The starting design is an 81-residue helical minibinder against small ribosomal subunit protein uS8 from the Microgenomates group.

Target sequence: MFVVWQTTRVHPPFWRMPVVFPRTCCKRRTAGSDESEFLKGDMTDTIADMITRLRNGYAAHKTTVDMPHSKQKEAIGRLLEKEQYIEKLEVTGEGVEKALVLSLKYTEKRPVLTGIVRLSKPGLRKYSPANRIPRSLGGYGLTIVSTSMGIMSDKEAKKKGVGGELLCSVW

Starting design: PLNGADEEGLSPRLRRFYRQLLRDVRLYMNPDDPDDMEYLAEHFETPFMRRRFIERRGEEDYRAFIAALRRRVEIGRRRQQ

Predicted structure:
């Protein structure tokens, strides 16, 4: 997915991804929403897939998005729900058809989640000790960290004194 | 250079937060690019973020903070001209 700006830009303002996506996503910006799917990871990067589906859902102003289940995606979704970026997360189906359904959140018809970027990527992992976990938007966003104690927010990881892999930044 | 021109009217506490925010966002955007700063201002102007900011810091600080971001956008655009 990528952000479309005003009249002279590719994405609407609230979908703009400054550092990771304005330039790197240009390699895939040949067809609007189709090119947003270039941010979908292969199936081995399930977090990138989740991010792409969320962006596409919000861009299309959908009520829900669904995606194949994984424990990692479920943990991320529960954290987004807890931090009120989405209305709720539901697990449906069984076996290979098990899926996550995320109810997207809007306030006054504006998406609550306006930005989400993948930090650690399969080709370039990013780790941080507890005291150096980067803040998302000065503490008004959310950095999602995978630690030995589970997937948690930057604030919770700092409180528990654990570091880990920086999965994504949300705002 | 900005030399703190965008920071006019910020209380000392809000100014420290503002500076920290600009350092933090360098991971994702360029705080010297007016397009990036306008995006950031628009994000904090969304109803959800406005409410969250006001709940934490009050409406007076919110208005000063948005004014600082918008001043930064204006200064940056003048330099592009």

Binder helices 1 and 2 gather L21, V25, L40, H43 and F44 around target L137. F17 and F44 also meet target Y140, as do M49, R52, F53, R56 and R57 from helix 3. Y28, Y39 and H43 reach the target's strands around W171, while F48 rests on target V112. All structures and binding effects here are computed rather than measured.

## Round 1: F48→H

Under F48→H, the predicted affinity essentially does not move. The histidine in helix 3 keeps the contact with target V112 and adds a hydrogen bond to its backbone. The binder shifts and trades hydrogen bonds elsewhere, which may cancel any benefit. The starting design remains the current lead.

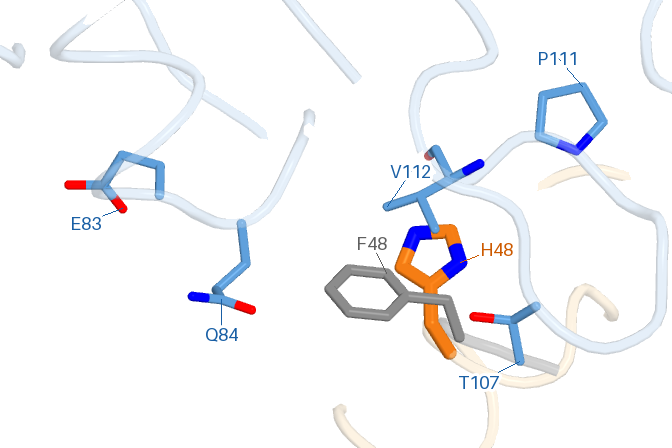
F48→H near target Q84, T107 and V112, with the old side chain gray, the new one orange and target residues blue. Throughout, dashed lines are the polar contacts of just the one model drawn; the discussion ignores those that don't recur across predictions.

## Round 2: F44→N

The F44→N variant is expected to bind far more weakly than the current lead. The phenylalanine in helix 2 bridges target L137 and Y140, whereas the small, polar asparagine holds neither. The binder shifts, and F17 also loses target Y140, suggesting that the ring supports a wider hydrophobic cluster.

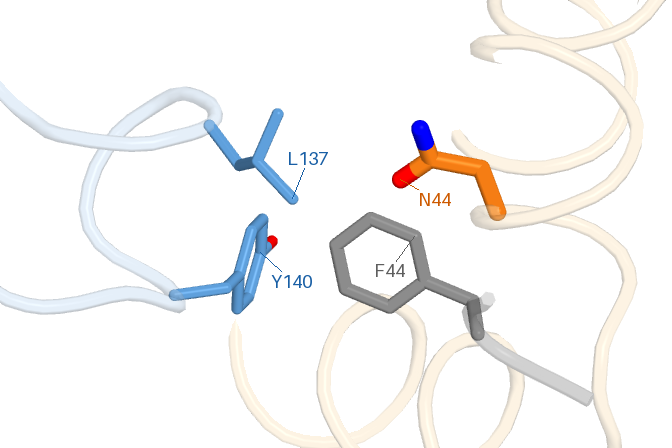
F44→N beside target L137 and Y140.

## Round 3: Y28→S

Y28→S leaves predicted affinity about as it is and is not kept. Serine in helix 1 still touches target V117 and W171 but gives up the tyrosine's hydrogen bond to target S169. That bond appears dispensable.

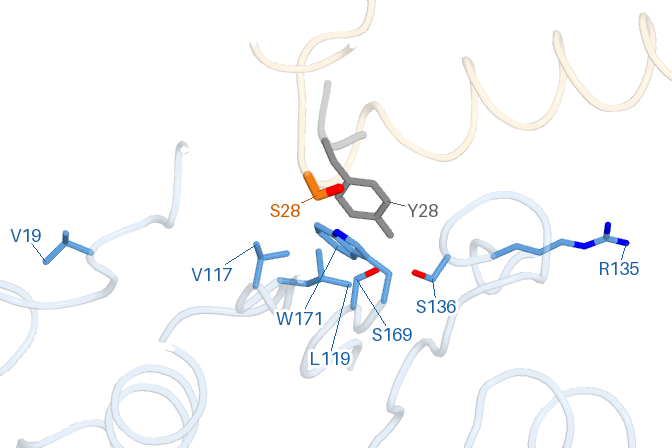
Y28→S among target V117, S169 and W171.

## Round 4: Y39→D + F44→I + P47→Y

Y39→D + F44→I + P47→Y is predicted to be far looser than the current lead. Beforehand, Y39 hydrogen-bonds to target T114 and W171, F44 spans target L137 and Y140, and P47 meets the target loop around E108. The variant cannot be placed reliably, so its contacts are unknown. Losing the aromatic rings at 39 and 44 is a plausible cause.

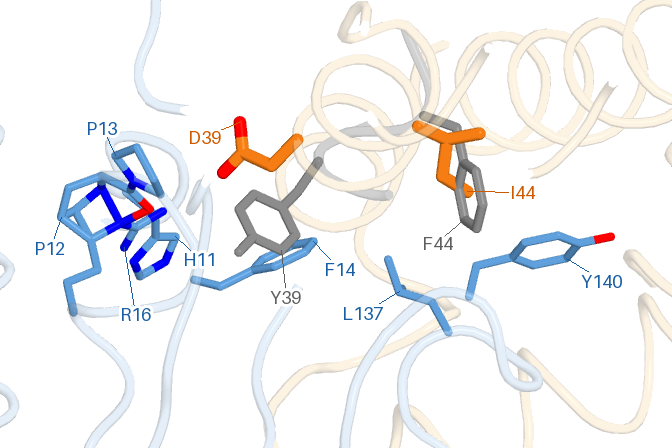
Y39→D + F44→I with target P13, R16, L137 and Y140.

## Round 5: L21→N + Y39→Q + R56→M

The L21→N + Y39→Q + R56→M variant is dropped, with much worse predicted binding. It replaces the leucine against target L137, the tyrosine bonded to target T114 and W171, and the arginine bonded to the backbone of target G139. No dependable binding arrangement emerges, and the effects cannot be separated.

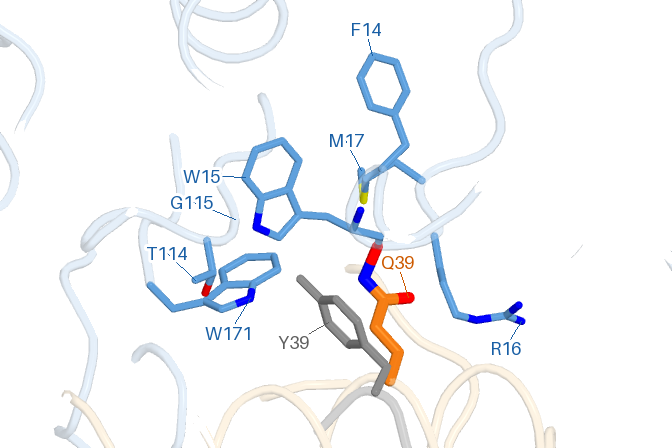
Y39→Q near target R16, T114 and W171.

## Round 6: L21→V + L40→W + E42→M

Under L21→V + L40→W + E42→M, modelled affinity falls steeply. The shorter valine only grazes target L137, while the bulky tryptophan reaches target L137 and W171. Position 42 has no lasting contact in either form. The binder shifts and V25 loses target L137, so the new sizes may spoil the fit around that leucine.

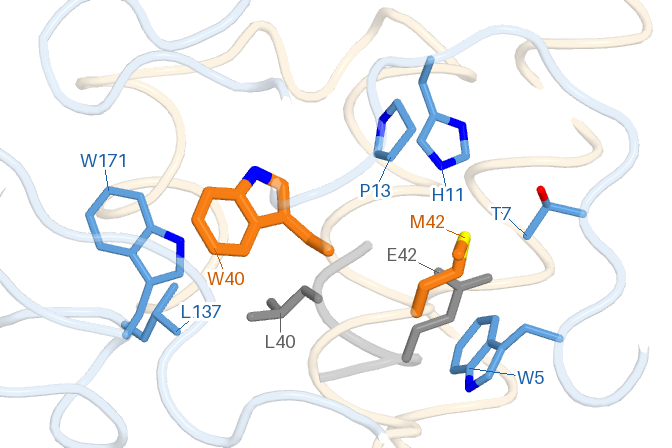
L40→W + E42→M with target H11, P13, L137 and W171.

## Round 7: Q20→R + L21→D + R26→K

The Q20→R + L21→D + R26→K variant is expected to bind more weakly than the current lead. In helix 1, D21 gains a hydrogen bond to the backbone of target G138 but sets a charge against the target's hydrophobic L137, a likely cost. R20 approaches the similarly charged target R135, and position 26 stays out of the interface.

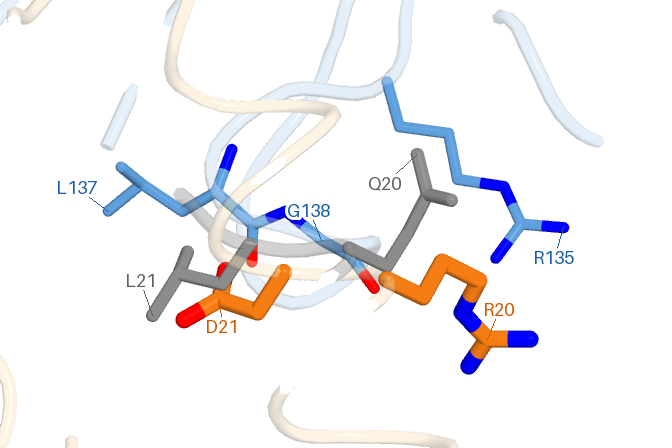
Q20→R + L21→D beside target R135, L137 and G138.

## Round 8: F44→V

F44→V weakens predicted affinity. Valine, like asparagine, loses contact with target L137 and Y140, though the penalty is smaller. Being hydrophobic seems to help here, but the side chain probably also needs the reach of phenylalanine.

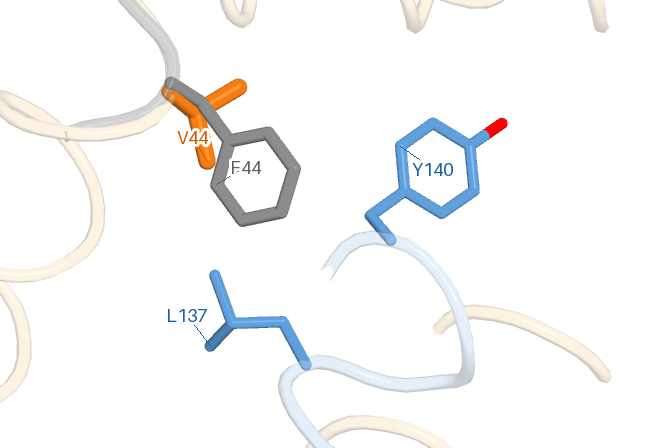
F44→V beside target L137 and Y140.

## Round 9: Q20→R + F48→W + G76→L

Q20→R + F48→W + G76→L is predicted to bind more tightly and becomes the current lead. W48 stays on target V112, R20 sits near target R135, and L76 in helix 4 has no stable target contact. As the binder shifts, Y28 trades its hydrogen bond to target S169 for one to the backbone of target L137, and Y39 settles against target W171. This resettling may explain the gain, but no single substitution can be credited.

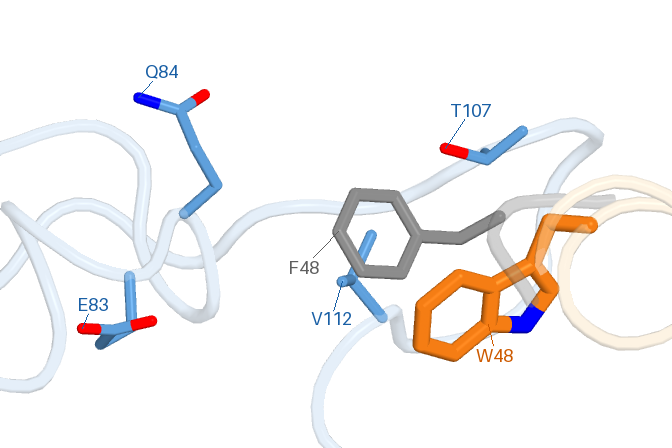
F48→W near target Q84, T107 and V112.

## Round 10: H43→T

The H43→T variant is a keeper, with better predicted binding. The histidine in helix 2 hydrogen-bonds to target T114 and lies against target L137 and W171, all of which threonine only brushes. Meanwhile P47 gains target E108 and W48 gains target Y85. A smaller residue may let helix 3 sit better.

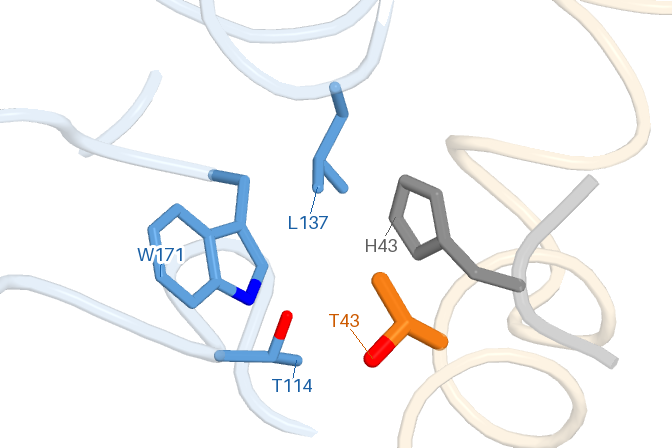
H43→T among target T114, L137 and W171.

## Round 11: N30→R

Under N30→R, computed affinity stays about level, and the current lead stands. This loop asparagine only skims target T24, and arginine finds no lasting partner, as might be expected at the edge of an interface.

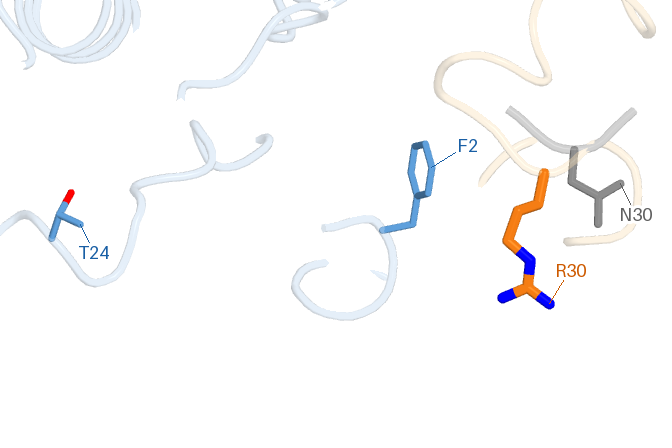
N30→R near target F2 and T24.

## Round 12: L27→P + T43→V + F65→L

The L27→P + T43→V + F65→L variant is expected to bind on par with the current lead and is not kept. Proline in helix 1 loses the leucine's contacts with target L119 and P134, V43 leans on target W171, and position 65 remains outside the interface. The binder shifts, bringing R20 and D24 to target G138, so gains may offset losses.

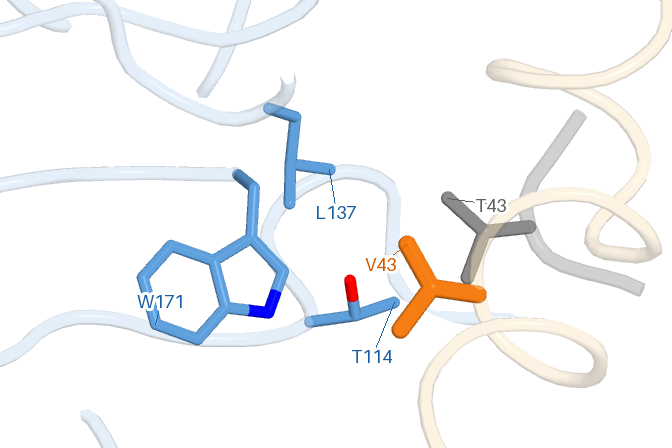
T43→V among target T114, L137 and W171.

## Round 13: R20→A

R20→A leaves modelled affinity essentially unchanged, so R20 stays. Alanine removes a positive charge near target R135 and makes no stable contact of its own. The arginine therefore seems neither a real liability nor necessary for the gain in round 9.

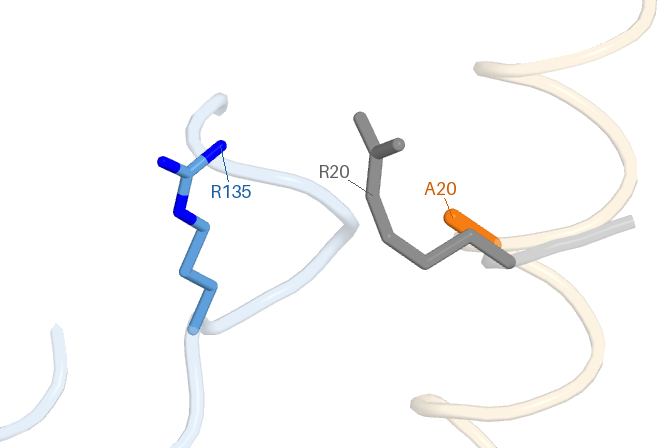
R20→A beside target R135.

## Round 14: V25→I + R56→N

V25→I + R56→N is predicted to be about indistinguishable from the current lead and is set aside. Either residue at 25 only grazes target L137. N56 exchanges the arginine's hydrogen bond to the backbone of target G139 for one to target Y140 and removes a like charge near target K155, apparently an even trade.

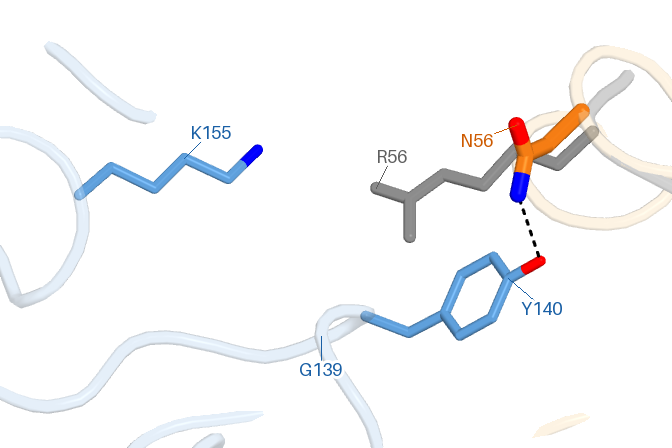
R56→N near target G139, Y140 and K155.

## Round 15: L40→K

The L40→K variant is dropped, with worse predicted binding. Lysine in helix 2 still touches target L137, but the binder shifts and Y28 loses its hold on that residue. A charged group is probably poorly accommodated in this hydrophobic patch.

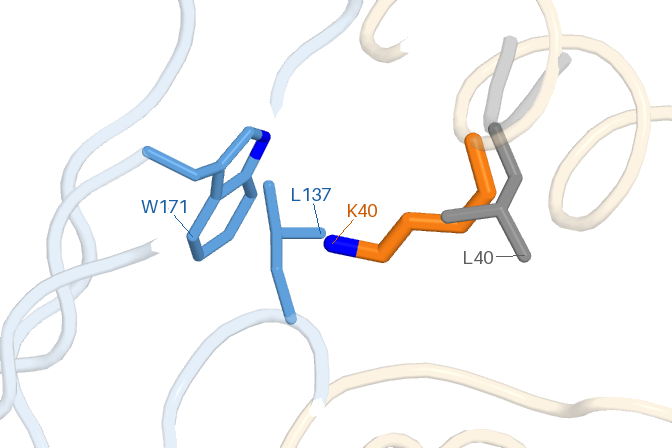
L40→K beside target L137 and W171.

## Round 16: Y39→H + W48→F

Under Y39→H + W48→F, predicted affinity moves upward, and both substitutions are carried forward. H39 keeps a hydrogen bond to target W171 and lies against target W15 and T114. Nearby, T43 now hydrogen-bonds to target T114, and both T43 and M29 meet target W171, perhaps because the smaller ring leaves room. The restored F48 adds target Q84 to its contacts with target Y85 and V112, so either substitution could contribute.

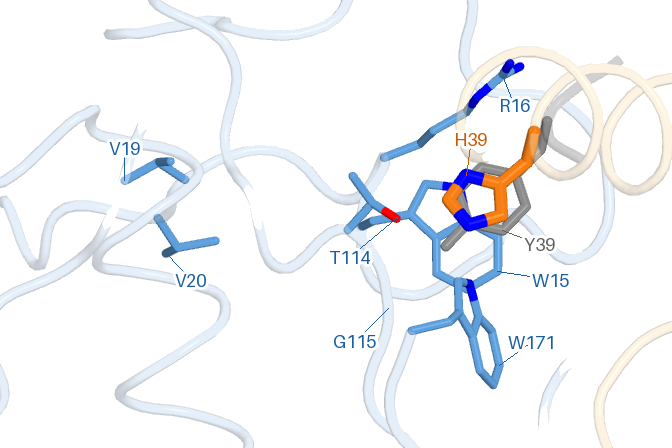
Y39→H among target W15, T114 and W171.

## Round 17: F53→M

The F53→M variant is expected to bind about as well as the current lead and is not kept. Methionine in helix 3 covers target Y140 as phenylalanine does, suggesting that this contact does not require an aromatic ring.

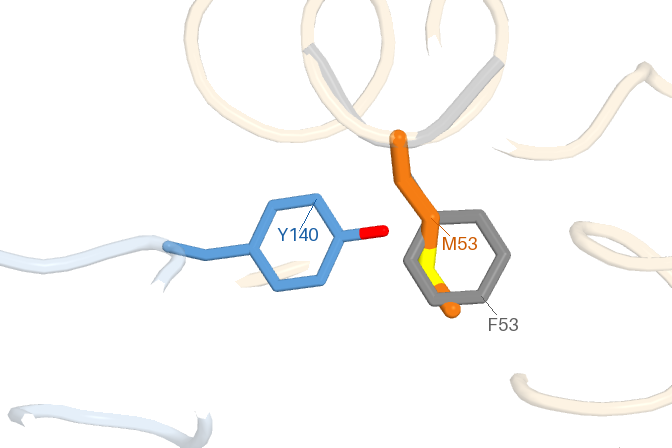
F53→M beside target Y140.

## The final design

The best design comes from round 16 and is predicted to bind far better than the start, with a confidently modelled interface. It carries Q20→R + Y39→H + H43→T + G76→L, with position 48 back at phenylalanine.

Final design: PLNGADEEGLSPRLRRFYRRLLRDVRLYMNPDDPDDMEHLAETFETPFMRRRFIERRGEEDYRAFIAALRRRVEILRRRQQ

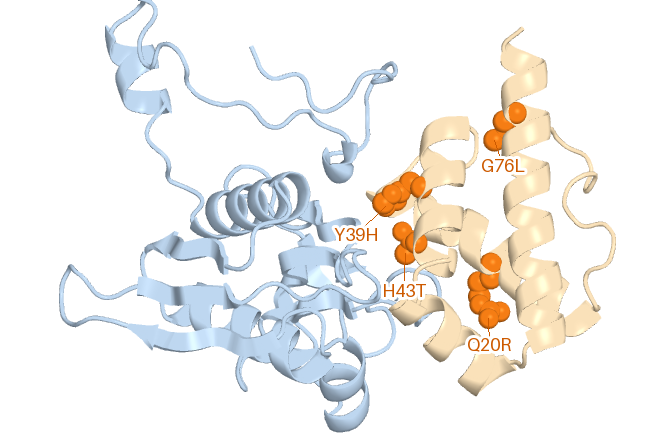
The final complex, with the target pale blue, the binder pale orange and side chains that differ from the start as orange spheres.

## What this target wants

The predictions favor a hydrophobic grip on the target loop bearing L137 and Y140. F44 has the clearest support, as a large ring spanning both. Leucines at binder positions 21 and 40 enclose target L137, while F17, M49 and either phenylalanine or methionine at 53 cover target Y140.

Against target T114 and W171, the predictions favor compact hydrogen-bonding residues: threonine at 43 and histidine at 39, although the latter is only tested alongside another substitution. Binder position 48 accepts several kinds of ring, and positions 20, 28 and 30 tolerate the single substitutions tried.

The changes to avoid are shrinking F44 and putting a charge at 40. Shorter or polar residues at 21, and aspartate or glutamine at 39, also look unfavorable, though that evidence comes only from combined substitutions.